User: How can a nanobody cover a patch of greasy side chains while also accommodating the charges and backbone groups around it? The target is a HIT family protein from Bacillota.

Target sequence: MCIFCKIISKEIPSSILYEDKDTLAILDVSQVTLGHTLILPKQHFDDFRHAPDETLAHCMSVVQRVADGLEAAFEPIGFNIISNCGEAAGQSVHHLHFHLIPRYDGNDGLTLKFRASQNPNLEEILNVYNKKNNT

Starting nanobody: QVQLQESGGGLVQPGGSLRLSCAASGSISNAQFLGWYRQAPGKQRELVAAIILRVGPYYADSVKGRFTISRDNAKNTVYLQMNSLKPEDTAVYYCTALIDREDDMYWGQGTQVTVSS

Structure prediction before any mutation:
């Protein structure tokens, strides 16, 4: 049983912003930005690929509700929503969760780095995808 | 399989200090939870202090400002520094760990702490 399951059961304490029958929103300890929140379904799924559609939809509705509350409290000027899937993507807890990260003017704690490929061939990429998916 | 072994318990006078150690047989660097529980005679086991991934350090209200949990990943060891000890801190103290990618919570055998004049 993972750490988030124990938090959901209240065996382990957390800082709860919102809770309903199916979903929990808690503060992330790192506070990469002020108000950095984790939203997770109470039922255990390893990641988004393993959760039912209705679970994903409800999680997003809670993300929206919590974002409205964070806006009222801290007046961010934007949000990033991140769900890591797999170790290579930085998943450390194997229980589906969404990072909701408010953004502010100035130097906040979130940096996204993208490195563009040299000479990508989009037609080739699409052809490989379609062939493997019989389309 | 990870085995946990506590040490550092003993008899101490009120106001004294002890440092508990918990040696793990394997790596703790990927632990989701590293914690100390205690159980006094006739009472339920309670969480005293923990290092909790994504949540941060936890301390029970009864020990805040007096106890400090820490870890040394190179030695695979978790510590509990207990200062300003009181008779009500008397209990068996258990080390626990939840290691990444494992479903099992690991428990030590416990170490007795007795605070008495």
């Amino acid at each position: 049983m993972c750490i988030f399951c124990k938090i959901i059961s209240k065996e382990i304490p957390s800082s709860i912003l919102y809770e309903d029958k199916d979903t929990l929103a808690i503060l992330d300890v790192s506070q990469v930005t002020l108000g950095h929140t984790l939203i997770l379904p109470k039922q255990h799924f390893d990641d988004f690929r393993h959760a039912p559609d209705e679970t994903l939809a409800h999680c997003m509705s809670v993300v929206q509700r919590v974002a409205d509350g964070l806006e009222a409290a801290f007046e961010p000027i934007g949000f990033n929503i991140i769900s890591n899937c797999g170790e290579a993507a930085g998943q450390s807890v194997h229980h589906l969760h969404f990072h909701l990260i408010p953004r502010y003017d100035g130097n906040d704690g979130l940096t996204l780095k993208f490195r563009a490929s040299q000479n990508p061939n989009l037609e080739e990429i699409l052809n490989v995808y379609n062939k493997k998916n019989n389309t | 399989q990870v085995q946990l072994q506590e040490s550092g318990g003993g008899l101490v006078q009120p106001g004294g200090s002890l440092r508990l150690s918990c040696a793990a047989s394997g790596s703790i660097s990927n632990a989701q939870f590293l914690g100390w529980y205690r159980q006094a005679p006739g009472k339920q086991r309670e969480l005293v202090a923990a290092i909790i991934l994504r949540v941060g350090p936890y301390y029970a209200d009864s020990v805040k400002g007096r106890f400090t949990i820490s870890r040394d990943n190179a030695k695979n060891t978790v510590y509990l520094q207990m200062n300003s000890l009181k008779p009500e801190d008397t209990a068996v103290y258990y080390c626990t760990a939840l290691i990444d990618r494992e479903d099992d919570m690991y428990w030590g055998q416990g170490t007795q702490v007795t605070v008495s004049s």

Expert: It needs close nonpolar packing, with partners for any polar groups it buries. Every structure and outcome here is computed, and none is measured. Residues are numbered sequentially along each chain, without an antibody numbering scheme.

User: The first candidate has tyrosine in place of Phe33, leucine in place of Arg54, asparagine in place of Tyr58 and leucine in place of Asp100. On the target, Phe33 touches Ile3 and Ile12, Tyr58 touches Pro13, and Asp100 lies near the like-charged Glu87. Arg54 meets the target's Phe4 and Leu38, pairs with Asp28 and bonds backbone to backbone with Val29.

Expert: This is a far poorer predicted binder than the start. It has no reliable pose, and no single mutation can be blamed.

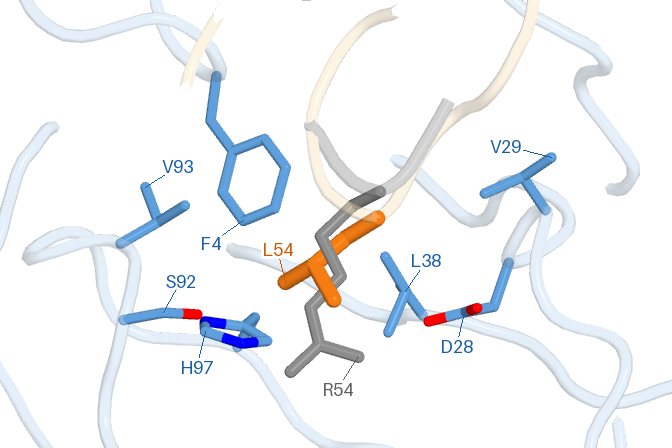
Leucine (orange) in place of Arg54 (gray), with the target's Phe4, Asp28 and Val29 in blue. Here and below, any dashes link polar atoms that lie close in one sampled model; the discussion ignores those that don't recur across predictions.

User: What about threonine in place of Phe33, tryptophan in place of Tyr58, histidine in place of Leu98 and tyrosine in place of Arg101? Leu98 rests on the target's Ile3 and Lys6, while Arg101 pairs with its Glu87 and touches His94.

Expert: It scores far below the start, with its placement uncertain. Disturbed packing or the missing charge pair could contribute.

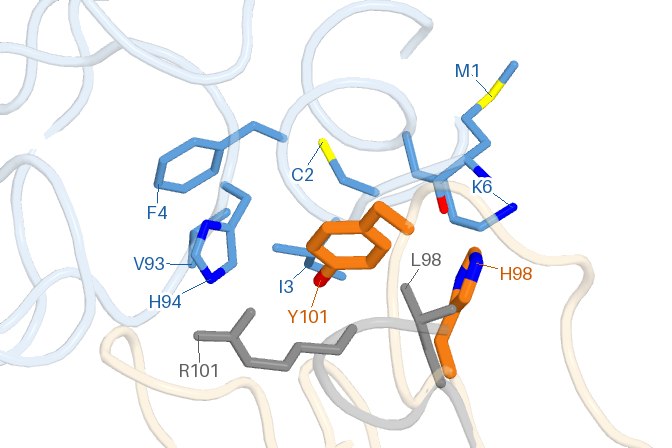
Histidine in place of Leu98 and tyrosine in place of Arg101, overlaid on the earlier pose near the target's Ile3, Lys6 and His94.

User: And glutamine in place of Asp103, whose backbone hydrogen-bonds to that of the target's Met1?

Expert: That is a better predicted binder and becomes the running best. The backbone bond stays. The binder's Leu47 now reaches the target's Pro13 and its Asp104 pairs with the target's Lys6, though Arg54 leaves the target's Leu38. Removing a negative charge may let the CDR3 loop settle differently.

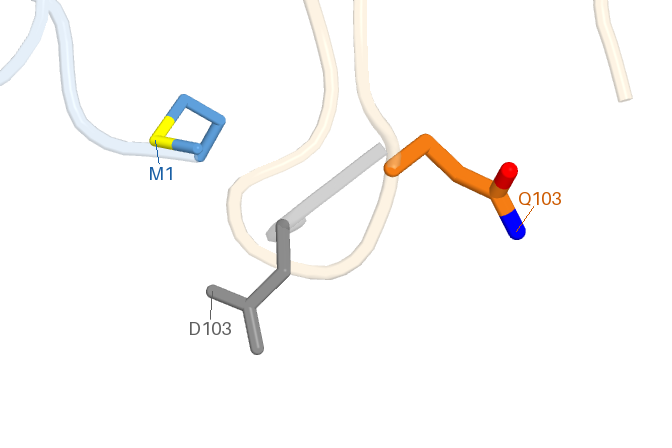
Glutamine in place of Asp103, beside the target's Met1.

User: Keeping Gln103, what of tyrosine in place of Arg54, which still contacts the target's Phe4, Asp28 and Val29?

Expert: The candidate scores far below the running best and finds no dependable pose. Tyrosine cannot form the salt bridge, which may matter with these neighbouring residues.

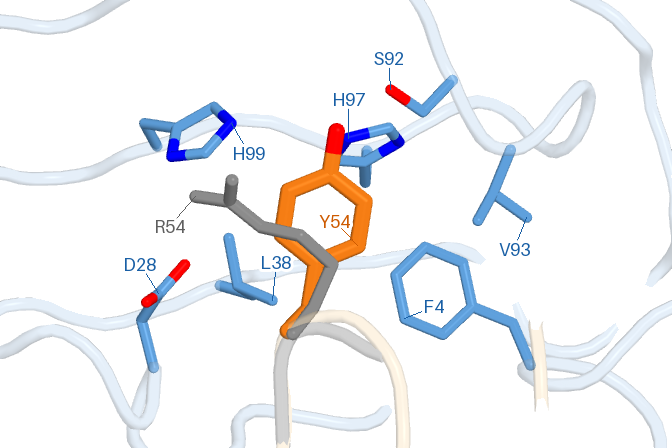
Tyrosine in place of Arg54, near the target's Phe4, Asp28 and His99.

User: How about valine in place of Ile52, which lies against the target's Ile3 and Ile12?

Expert: It is a much poorer predicted binder, with no trustworthy pose. Losing one carbon might loosen the packing in this setting, but the contacts hardly explain so large a drop.

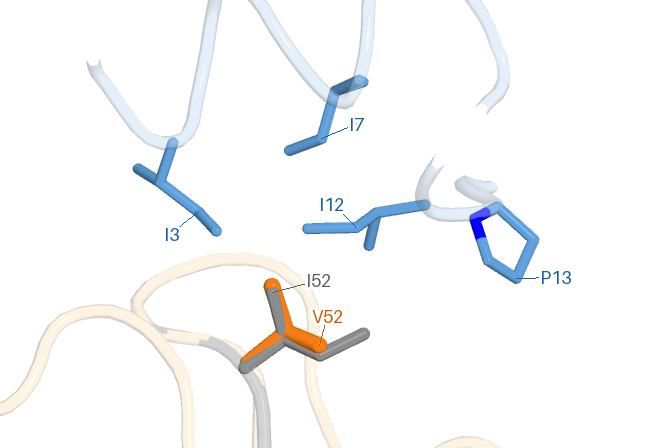
Valine in place of Ile52, near the target's Ile3 and Ile12.

User: Consider glycine in place of both Phe33 and Arg54, asparagine in place of Tyr58 and methionine in place of Leu98. The old residues cover the target's Ile3, Phe4, Lys6, Ile12 and Pro13, and Arg54 also bonds to its Asp28 and Val29.

Expert: This scores far below the running best and cannot be placed reliably. The glycines strip away packing surface and add flexibility, a plausible cause, though neither is tested alone.

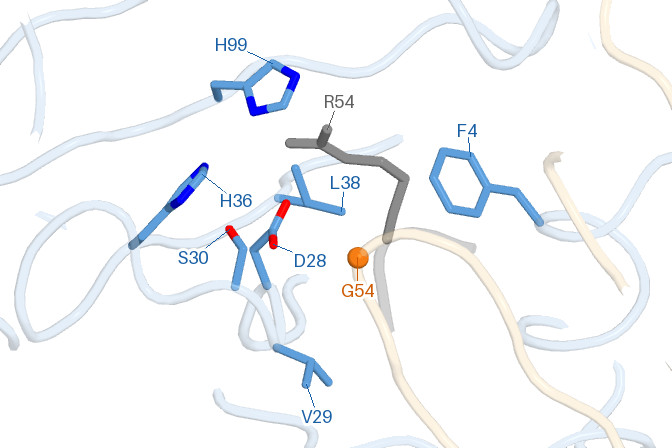
Glycine in place of Arg54, near the target's Phe4, Asp28 and Val29.

User: What does threonine in place of Tyr58 do, where the ring lies on the target's Pro13?

Expert: It gives a far poorer predicted binder with no clear pose. Aromatic rings stack well on proline, and a short polar side chain may be an inadequate substitute.

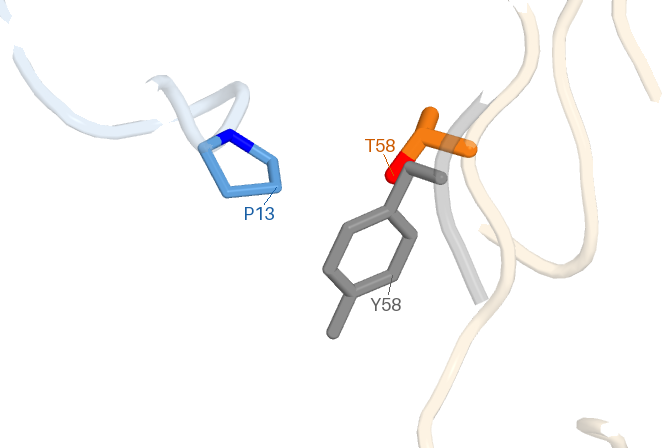
Threonine in place of Tyr58, beside the target's Pro13.

User: And valine in place of Tyr58, at that same proline contact?

Expert: Valine also scores far below the running best, its pose unresolved. Nonpolar character alone apparently cannot replace the ring in this design.

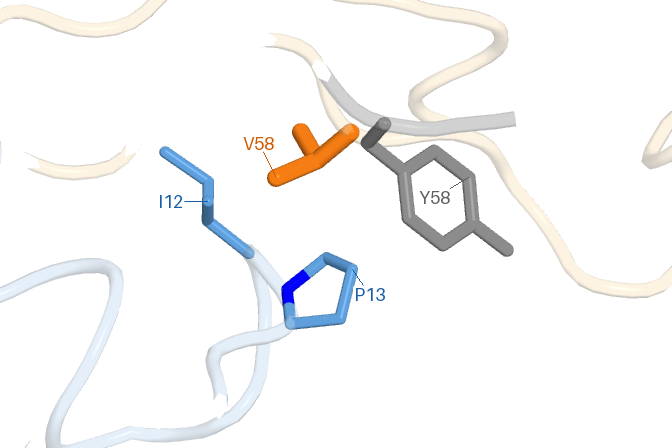
Valine in place of Tyr58, near the target's Ile12 and Pro13.

User: What about leucine in place of Phe33, which covers the target's Ile3 and Ile12?

Expert: The result is a much poorer predicted binder, without a convincing pose. Leucine is greasy but smaller, and may underfill the space as the loops now sit.

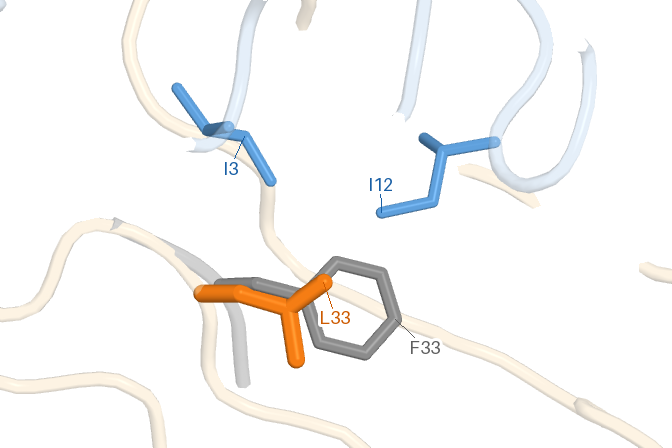
Leucine in place of Phe33, near the target's Ile3 and Ile12.

User: How does serine in place of Tyr58 fare against the target's Pro13?

Expert: It scores far below the running best, and its position is uncertain. Serine probably offers proline too little nonpolar surface.

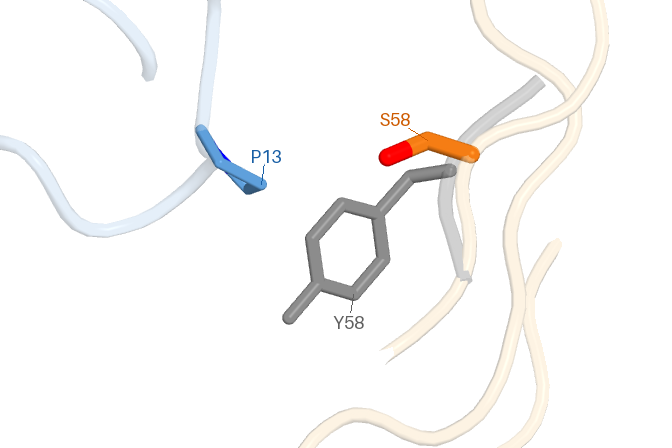
Serine in place of Tyr58, overlaid on the earlier pose beside the target's Pro13.

User: And proline in place of Tyr58, facing the target's own Pro13?

Expert: That is a far poorer predicted binder, again lacking a firm pose. Proline removes the aromatic ring and restricts the backbone, and either could hurt.

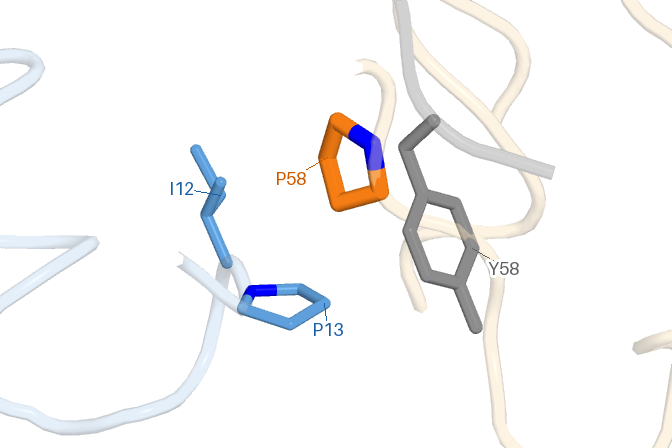
Proline in place of Tyr58, near the target's Ile12 and Pro13.

User: Take glutamine in place of Arg54, alanine in place of Val55, arginine in place of Gly56 and glutamate in place of Asp104. On the target, Arg54 contacts Phe4, Asp28 and Val29, Val55 meets Ile7 and Ser14, Gly56 grazes Val29, and Asp104 pairs with Lys6.

Expert: Together they score far below the running best, with no credible pose. Changing consecutive residues may distort CDR2, but the effects cannot be separated.

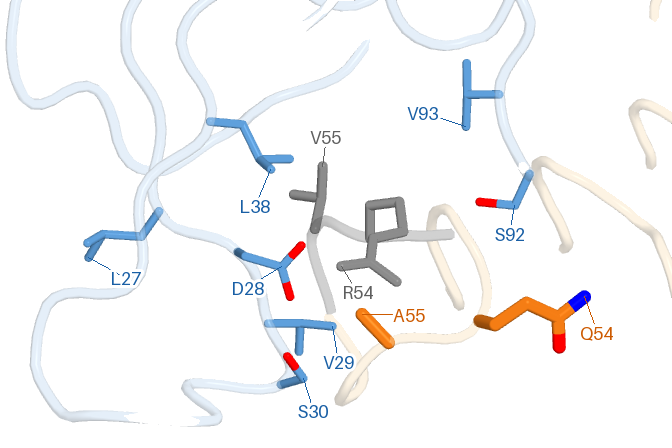
Glutamine in place of Arg54 and alanine in place of Val55, overlaid on the earlier pose near the target's Asp28 and Val29.

User: What of glutamate in place of Met105, which rests on the target's Lys6 and Ile12?

Expert: It makes a much poorer predicted binder whose placement is doubtful. Although glutamate could pair with lysine, burying a charge beside isoleucine is probably costly.

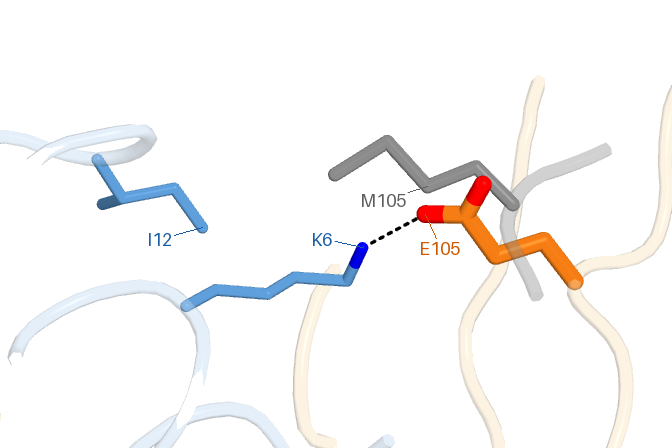
Glutamate in place of Met105, near the target's Lys6 and Ile12.

User: And phenylalanine in place of Gln103, which bonds through its backbone to the target's Met1?

Expert: This scores far below the running best, with no settled pose. A backbone contact does not explain that, though a bulky ring might reshape the loop.

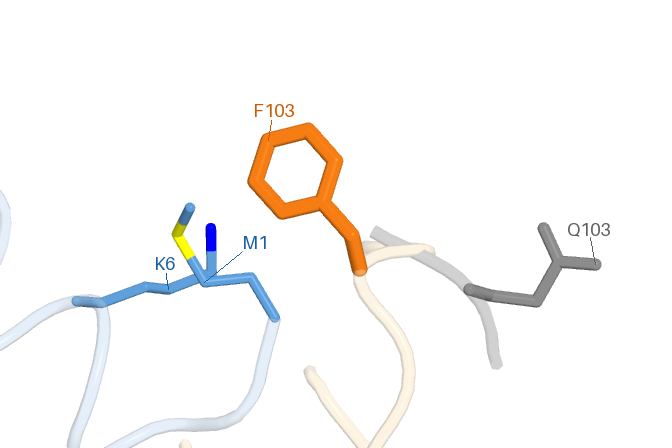
Phenylalanine in place of Gln103, near the target's Met1 and Lys6.

User: What about lysine in place of Phe33, against the target's Ile3 and Ile12?

Expert: Lysine yields a far poorer predicted binder and no reliable pose. Those isoleucines likely offer its charge no compensation for leaving water.

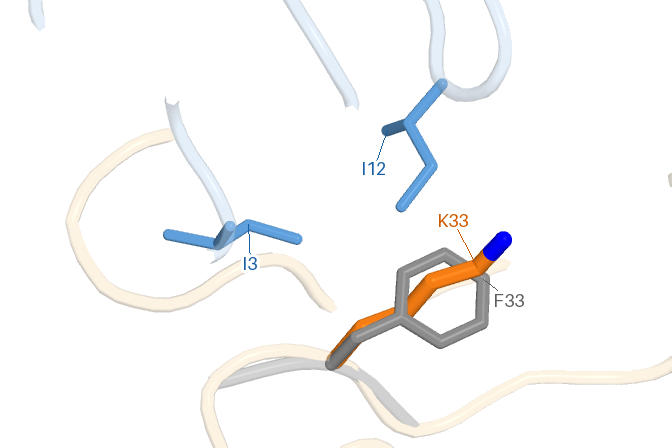
Lysine in place of Phe33, overlaid on the earlier pose near the target's Ile3 and Ile12.

User: Now take threonine in place of Gln32, leucine in place of Phe33, tyrosine in place of Arg54 and valine in place of Tyr58. Gln32 touches the target's Ile3 and hydrogen-bonds to its backbone. The others contact the target's Ile3 and Ile12; Phe4, Asp28 and Val29; and Pro13, respectively.

Expert: This candidate is a better predicted binder and becomes the running best. Tyr54 gives up the salt bridge but keeps the backbone bond to the target's Val29, and nestles among its Phe4, Leu38, Val93 and His99. Val58 meets the target's Ile12 and Pro13, Thr32 touches its Ile3 without the hydrogen bond, and Leu33 only brushes its Ile3 and Ile12.

Elsewhere, the binder's Tyr37 hydrogen-bonds to the target's Glu11, and Asp100 reaches the target's Val93 and His94 backbone. The binder's Leu47, Leu53 and Asp104 lose their contacts with the target's Pro13, Val93 and Lys6.

Leu33, Tyr54 and Val58 each score far lower alone, so the mutations seem to depend on one another. Smaller side chains may let the binder shift and seat the tyrosine. Thr32 is never tested alone, so its share is unknown.

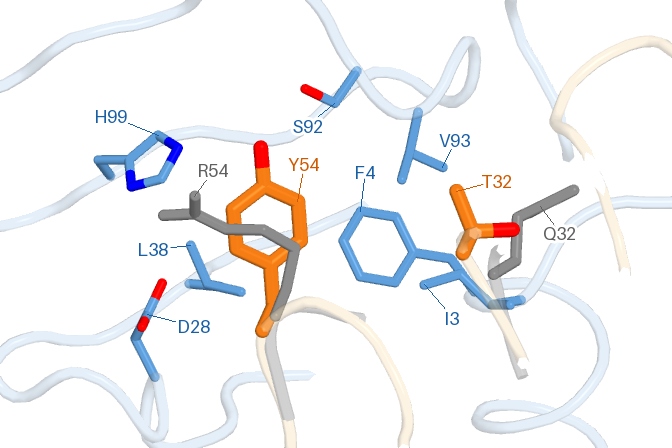
Tyrosine in place of Arg54 and threonine in place of Gln32, near the target's Ile3, Phe4, Leu38 and His99.

User: On that design, what does valine in place of Ile52 do at the target's Ile3 and Ile12?

Expert: It scores far above the running best and is kept. Valine touches the same isoleucines, so the contacts alone do not explain the gain. Since this mutation scores far lower in the earlier design, the rearranged interface may favor a shorter side chain.

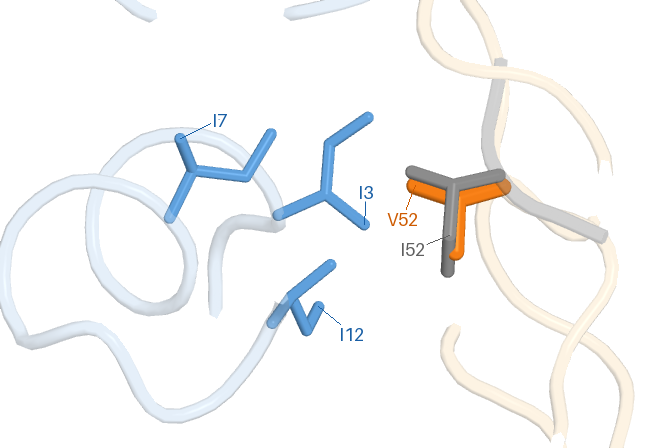
Valine in place of Ile52, near the target's Ile3, Ile7 and Ile12.

User: Which design is best overall?

Expert: This last one, a far better predicted binder than the start, with a confidently modelled interface. It carries Thr32, Leu33, Val52, Tyr54, Val58 and Gln103.

Final sequence: QVQLQESGGGLVQPGGSLRLSCAASGSISNATLLGWYRQAPGKQRELVAAIVLYVGPVYADSVKGRFTISRDNAKNTVYLQMNSLKPEDTAVYYCTALIDREQDMYWGQGTQVTVSS

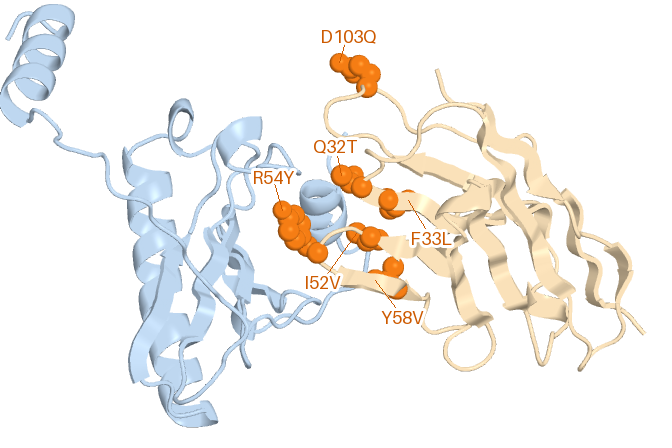
The final complex, with the target pale blue, the binder pale orange and side chains that differ from the start as orange spheres.

User: So what does this target want from a binder?

Expert: The predictions favor compact, largely nonpolar side chains over the target's Ile3, Ile7, Ile12 and Pro13, supplied by the binder's Thr32, Leu33, Val52, Val55 and Val58. Alongside these, they favor tyrosine at binder position 54, its ring among the target's Phe4, Leu38, Val93 and His99 and its backbone bonded to Val29. The binder's Leu98 and Met105 add nonpolar cover around the target's Lys6.

Polar groups suit the edges. The binder's Tyr37 bonds to the target's Glu11, Asp100 to its His94, and Arg101 to its Asp46, while the backbones of Arg101 and Glu102 hold the target's Met1. At binder position 103, glutamine scores above aspartate and phenylalanine.

The predictions disfavor lysine at binder position 33 and glutamate at 105, both facing greasy target residues, as well as serine, threonine or proline alone at 58. They also disfavor changing positions 33, 52, 54 or 58 in isolation from the original packing, since the preferred side chain at each appears to depend on the rest of the interface.